# Substitutions in a minibinder against L-2,4-diaminobutyric acid acetyltransferase

The site posed a mixed chemical problem: a binder had to cover small side chains on a helix, satisfy exposed backbone in the loops, and accommodate both acidic and basic neighbors. The target was L-2,4-diaminobutyric acid acetyltransferase from Nitrospinota, possibly a single domain of it.

Target sequence: MDFRKPVVQDGAALYQLAKRSGNLDVNSCYHYVLLCEKFSETCVVAVDKDEPVGFITGFRDPKRQDHLFIWQIAVSEHKRKQGIARSMLNHLLRRDYDPEFQFIETTISPSNAASEALFRSLASDLQCEITVQNYFDEKLFNESGHEEEPLFRIGPLNP

The starting binder had 69 residues, forming three helices and a C-terminal tail: SLEEEINKLRDDQVEGIEEAIERVRESKSYSEEQKRRVIARHRRSLEDVKESNSMEELNAFLNRNAMRR

Predicted complex (target, then binder):
Amino acid sequence: MDFRKPVVQDGAALYQLAKRSGNLDVNSCYHYVLLCEKFSETCVVAVDKDEPVGFITGFRDPKRQDHLFIWQIAVSEHKRKQGIARSMLNHLLRRDYDPEFQFIETTISPSNAASEALFRSLASDLQCEITVQNYFDEKLFNESGHEEEPLFRIGPLNP
Amino acid sequence: SLEEEINKLRDDQVEGIEEAIERVRESKSYSEEQKRRVIARHRRSLEDVKESNSMEELNAFLNRNAMRR
Repeated sequence: MDFRKPVVQDGAALYQLAKRSGNLDVNSCYHYVLLCEKFSETCVVAVDKDEPVGFITGFRDPKRQDHLFIWQIAVSEHKRKQGIARSMLNHLLRRDYDPEFQFIETTISPSNAASEALFRSLASDLQCEITVQNYFDEKLFNESGHEEEPLFRIGPLNP
Repeated sequence: SLEEEINKLRDDQVEGIEEAIERVRESKSYSEEQKRRVIARHRRSLEDVKESNSMEELNAFLNRNAMRR
């Protein structure tokens, strides 16, 4: 199992991983191609024998240059027992960044206990505080039944 | 040791699920039926995690749902 930055050629595979997950809001294929090009430094692909089997998409917050925002994490169903999500997060956080990140942020809907558990486990591994605050109210979304998206924040990463 | 790592990961997951349940209970945006349904799903997950005894079982939970958005 290899972990690396994506390239534009990975975009279609990331789209298919998101689509097959059944639990993601799937963005357009163009979205994944664009992120693989523009935001490769803050994205990860997990590859098994040349096949993408997981990904992280994320970006440096343009308003707060020391904040890393994690957008999506997906792992292929048949690989879910192998700890790939934690390994991708570790790979991402070990990279050299300038400026360095002091906070990791994401939004996690209340119905997504697995993602909350993943982020709380990450904070525990890093020995960092984690906080949760109101952020995106459900009224902001067009779709009926779209959940609120509270903000989770881990940090500071480096005292 | 491996056993200590398993216990730590299990405890972290239990805490995460319990916090998710509490946020649902306190939600102003959920109907009472939505709260009941989501909490029931989380309680089932909580039981599964509490009964997990291997890294493979605990990792399966963490990777079960991709993060939305």

All structures and binding effects here were model predictions, and experiments might show something different. Each variant was built on and compared with the reference, the best design up to that point. Residues belong to the binder unless labeled as the target's.

## E56D and N65Q

The predicted effect of E56D with N65Q was negative. E56, in helix 3, had rested against target K81, while N65, in the tail, only grazed the target. The variant could not be placed confidently, leaving the cause unclear.

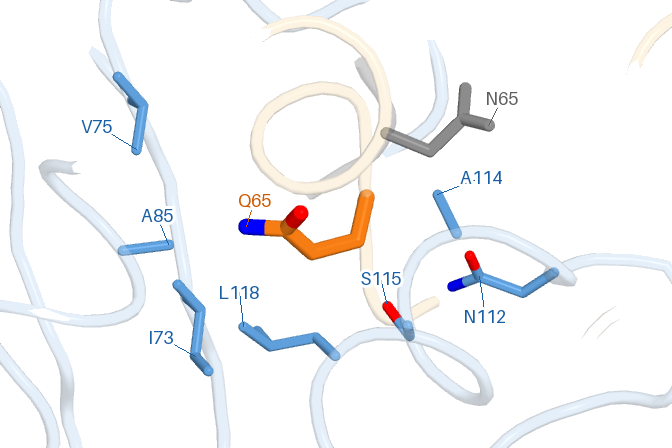
N65Q near target N112, A114 and S115, with the old side chain gray, the new one orange and target residues blue. Only one of the repeated predictions is pictured each time, with dashes for its possible hydrogen bonds; some don't hold up in repeat predictions, and the text doesn't count them.

## R43Q and N63D

With R43Q and N63D, predicted affinity increased greatly, and this variant became the reference. Position 43, in helix 2, had no stable contact either way. In helix 3, N63 had hydrogen-bonded to the backbone of target R80 and A85; D63 bonded all along target K81 to A85. A carboxylate suits a loop lined with backbone NH groups, making N63D the likelier contributor, although it was not tested alone.

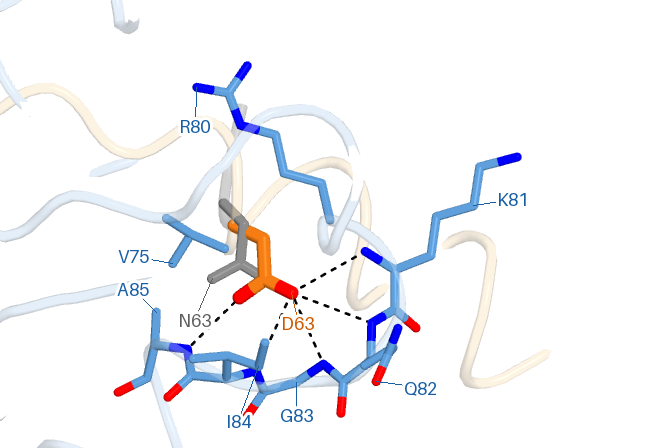
N63D beside the target segment from R80 to A85.

## Y30A and V38P

Y30A with V38P was computed to be strongly unfavorable. Loop residue Y30 lost its hydrogen bond to target E147, and position 38 lost its packing against target S111. Proline may also have distorted helix 2.

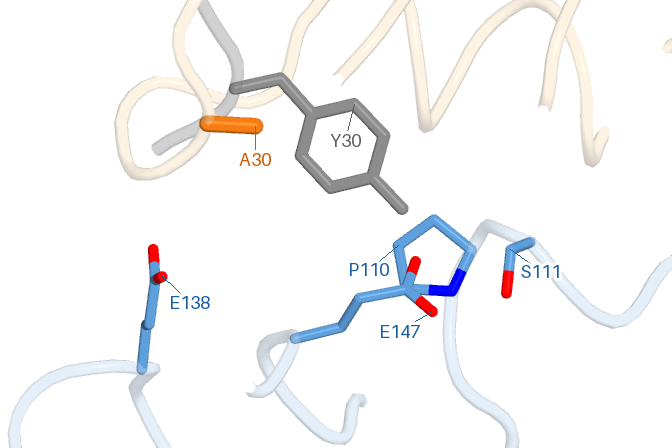
Y30A with target S111, E138 and E147.

## L9M and M67I

Predicted affinity decreased with L9M and M67I. In helix 1, M9 lay against target R86 as leucine had. In the tail, I67 exchanged methionine's contacts with target I73, T106 and F119 for Q72. The branched side chain may have fitted poorly, but L9M could also have contributed.

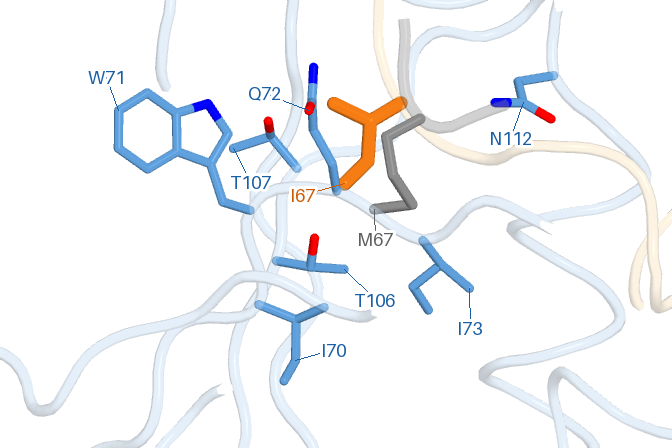
M67I with target Q72, I73 and T106.

## E15Y, G16A and A20S

E15Y, G16A and A20S, all in helix 1, were together predicted to be helpful and entered the reference. Where E15 and G16 had scarcely reached the target, Y15 lay against target R120 and A16 against target E116, A117 and R120. S20 kept alanine's contact with target A113 and added a hydrogen bond to target E116. Closer packing, the new bond and alanine's helix preference were all plausible contributors.

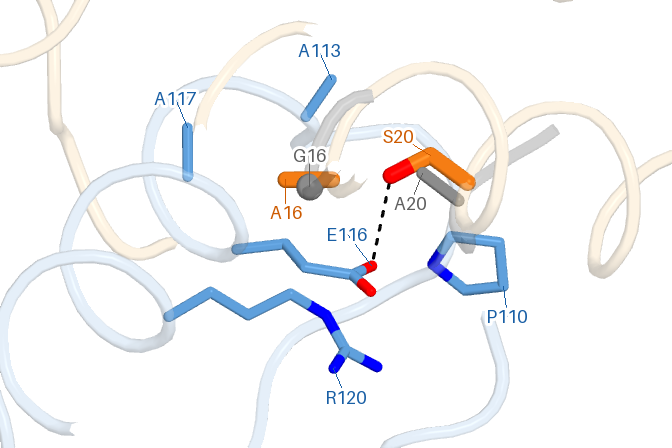
G16A and A20S facing target A113, E116, A117 and R120.

## S20R and R41K

The pair S20R and R41K had a large negative predicted effect. R20 formed a salt bridge with target E116, but K41, in helix 2, lost arginine's hydrogen bond to the backbone of target S111. That loss, or crowding at position 20, may have outweighed the charge pairing.

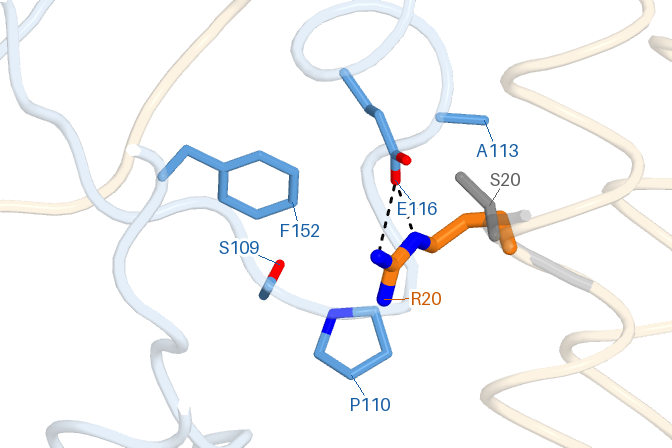
S20R with target P110, A113 and E116.

## S29A and M67Q

S29A with M67Q was predicted to be harmless but no improvement, so the reference stood. Loop position 29 still touched target E138. Q67 hydrogen-bonded to target S115, replacing a methionine only loosely engaged in this reference.

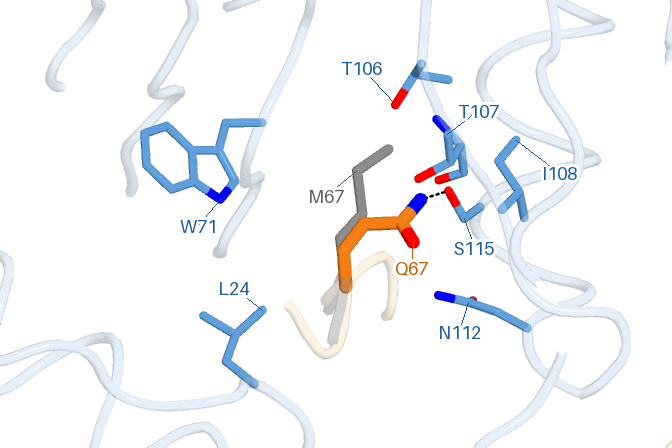
M67Q near target N112 and S115.

## A60G and N65A

Predicted affinity increased with A60G and N65A, and both were carried forward. G60, in helix 3, largely gave up contact with target K81, while A65 kept asparagine's packing against target S115 and L118. Smaller residues may have let the tail settle, since A66 and R69 gained backbone hydrogen bonds to target S115 and W71, respectively.

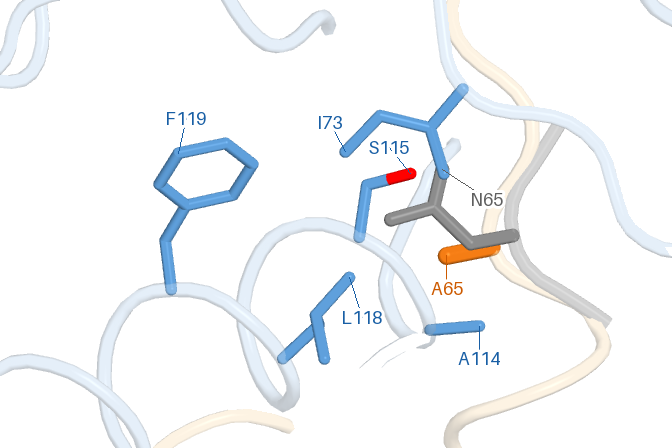
N65A beside target S115 and L118.

## S20Y and H42T

S20Y with H42T was predicted to be very harmful. Y20 traded the bond to target E116 for one to the backbone of target S111. In helix 2, T42 lost histidine's bond to the backbone of target P110 and its packing on target S111 and A113. V24, V38 and R41 also lost contacts, suggesting that the fit around this loop had been disrupted.

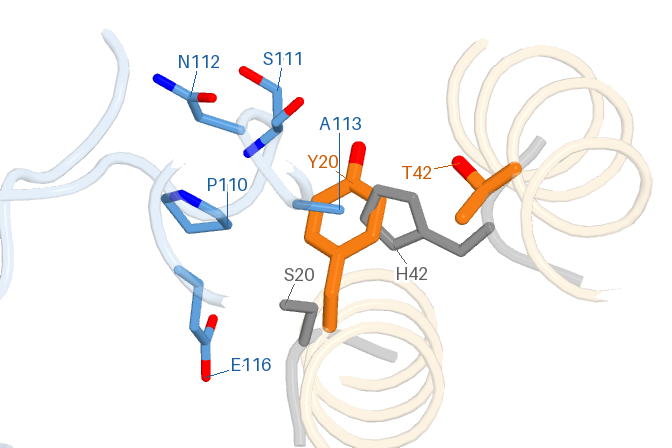
S20Y and H42T around target P110, S111 and A113.

## E19M and M67G

E19M and M67G left predicted affinity essentially unchanged and were not kept. Position 19, in helix 1, stayed at the fringe of the interface. G67 gave up methionine's packing, including target T106 and F119, but bonded backbone to backbone with target I73. The methionine side chain appeared dispensable.

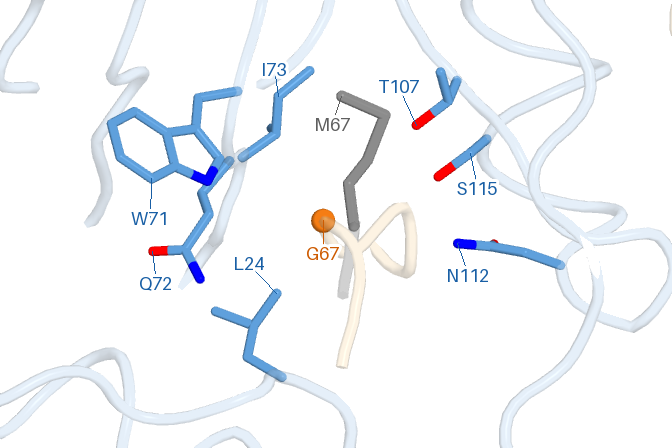
M67G with target Q72, I73 and S115.

## Y30L and M67G

Combining Y30L with M67G was computed to be neutral, and the reference stayed. L30 packed against target E147 without tyrosine's hydrogen bond, while S27 and S29 gained bonds to target E148. G67 made little contact, and A66 and R69 lost backbone bonds, so gains and losses may have canceled.

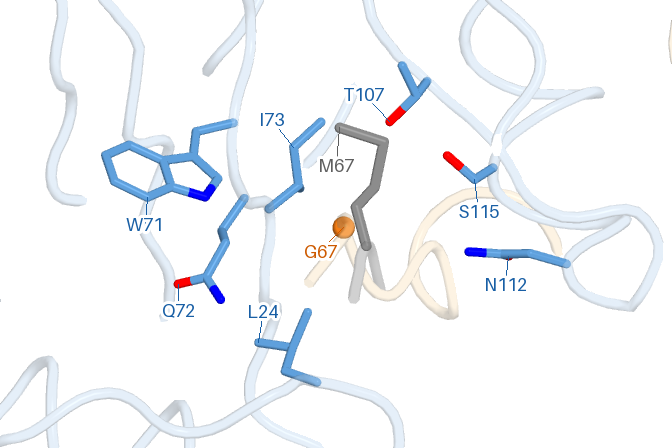
M67G near target L24, I73 and N112.

## E19D, H42Y and L62K

For E19D, H42Y and L62K together, the predicted effect was strongly negative. No reliable binding geometry emerged, so explanations were tentative. E19 had been peripheral, but H42 had held the target's P110 loop, and L62, in helix 3, had nestled against target R86, A117 and L118. Lysine there would have brought charge into a largely nonpolar spot beside an arginine.

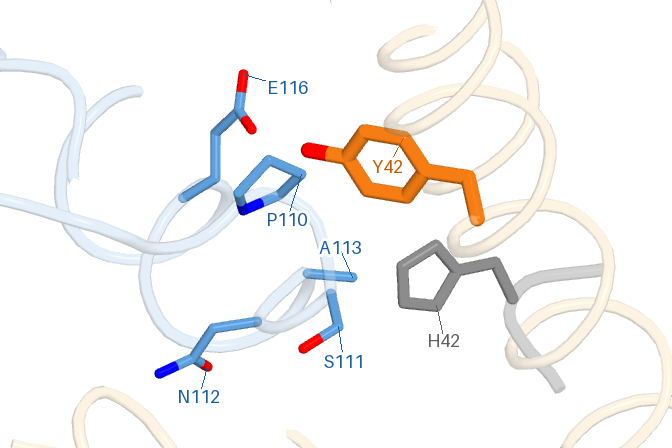
H42Y near target P110, S111 and A113.

## S29A, D63E and M67G

S29A, D63E and M67G were computed to be unfavorable in combination. A29 still met target E138, while G67 again shed methionine's packing. E63 kept most of aspartate's backbone bonds but lost that to target Q82. Since the other substitutions had appeared in neutral variants, the longer carboxylate was the leading suspect.

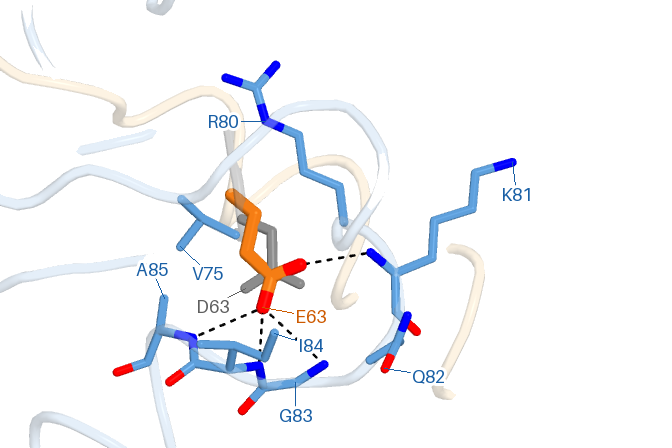
D63E beside the target loop containing K81, Q82 and G83.

## Q13I and Y30L

The predicted effect of Q13I with Y30L was positive, making this variant the reference. In helix 1, I13 covered target A117 as glutamine had, but with a nonpolar side chain suited to alanine's methyl group. L30 again packed on target E147, with S27 and S29 bonding to target E148. The earlier neutral Y30L variant also carried M67G, so the credit could not be divided.

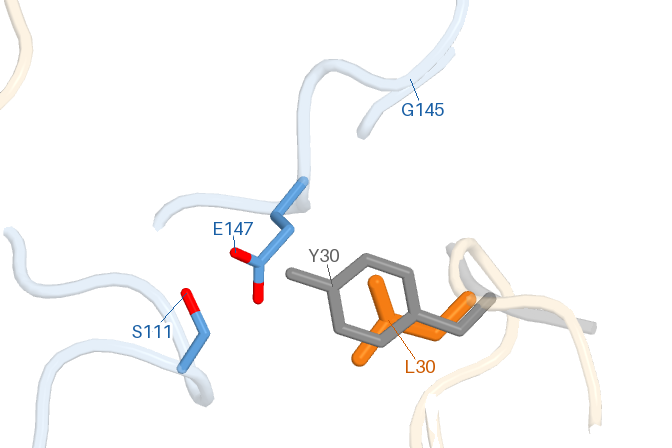
Y30L with target S111, G145 and E147.

## S29Y and R69I

With S29Y and R69I, predicted affinity decreased. Y29 hydrogen-bonded to target D137 in place of E148. The terminal R69 had bonded to target N27, I70, W71, Q72, T106 and T107, whereas I69 merely leaned on target W71. Losing that polar network was a plausible cause.

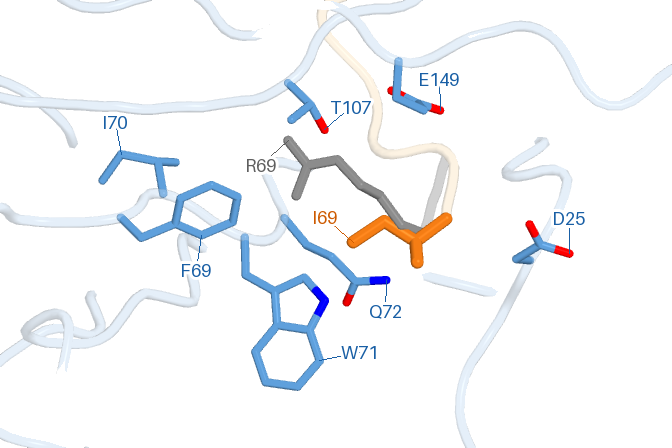
R69I with target I70, W71, Q72 and T107.

## D12Y and V24L

The helix 1 substitutions D12Y and V24L were predicted to be severely harmful. Y12 kept a hydrogen bond to target S124 but left S121, and L24 reached beyond target P110 to S111. K8 lost its bond to target S124, as did S27 and S29 to target E148, suggesting that the added bulk had shifted the helix.

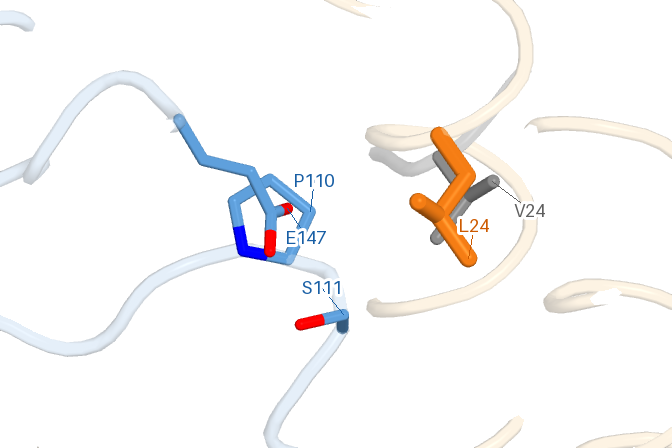
V24L beside target P110 and S111.

## R23W and E56L

R23W with E56L brought a large decrease in predicted affinity. L56 still touched target K81, though without glutamate's complementary charge. In helix 1, W23 spread onto target Q133, N134 and P150 but lost arginine's salt bridge with target E116 and contact with target F152. Broader packing apparently did not compensate.

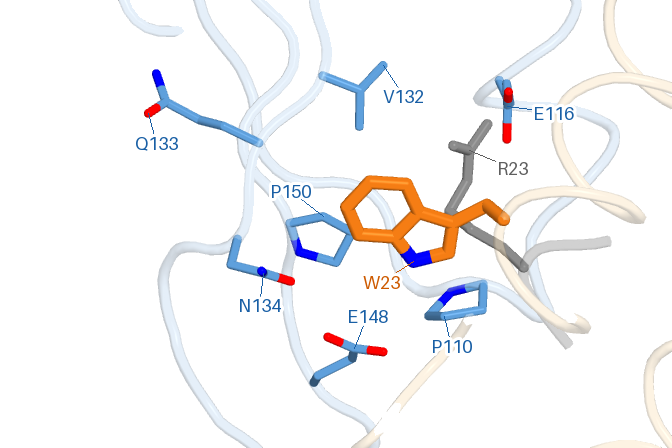
R23W with target P110, E116, V132 and P150.

## What the target wants from a binder

The best design was the Q13I and Y30L variant, which also carried E15Y, G16A, A20S, R43Q, A60G, N63D and N65A. Its interface was modeled confidently, and its predicted affinity was far above that of the starting binder.

Final sequence: SLEEEINKLRDDIVYAIEESIERVRESKSLSEEQKRRVIARHQRSLEDVKESNSMEELNGFLDRAAMRR

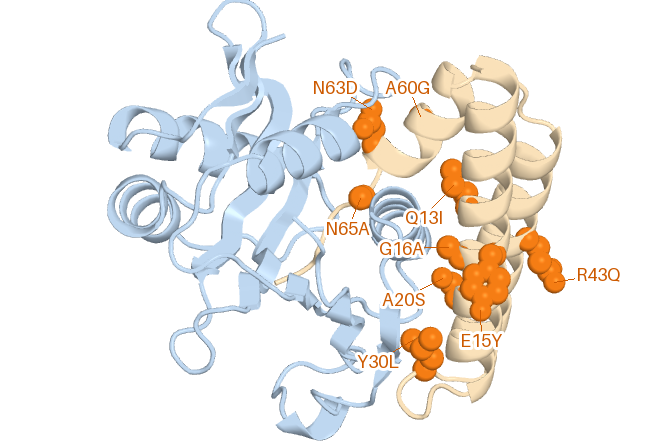
The final complex, with the target pale blue, the binder pale orange and side chains that differ from the start as orange spheres.

Because substitutions came in groups, preferences at single positions remained inferences. The predictions favored a short carboxylate at 63 for the backbone of target K81 to A85. Along the target helix from A113 to R120, they favored nonpolar packing from I13, Y15, F61 and L62, with small residues at 16, 20 and 65. They also favored keeping R41 and H42 for the backbone of target S111 and P110, R23 for target E116, and R69 for the polar groups around target W71 and T107.

Leucine sufficed at 30, and position 67 tolerated glutamine or glycine. Changes to avoid, on these predictions, were added bulk at 12, 20 or 24, proline in helix 2, positive charge at 62, a longer acid at 63, and trading established polar contacts for hydrophobic surface.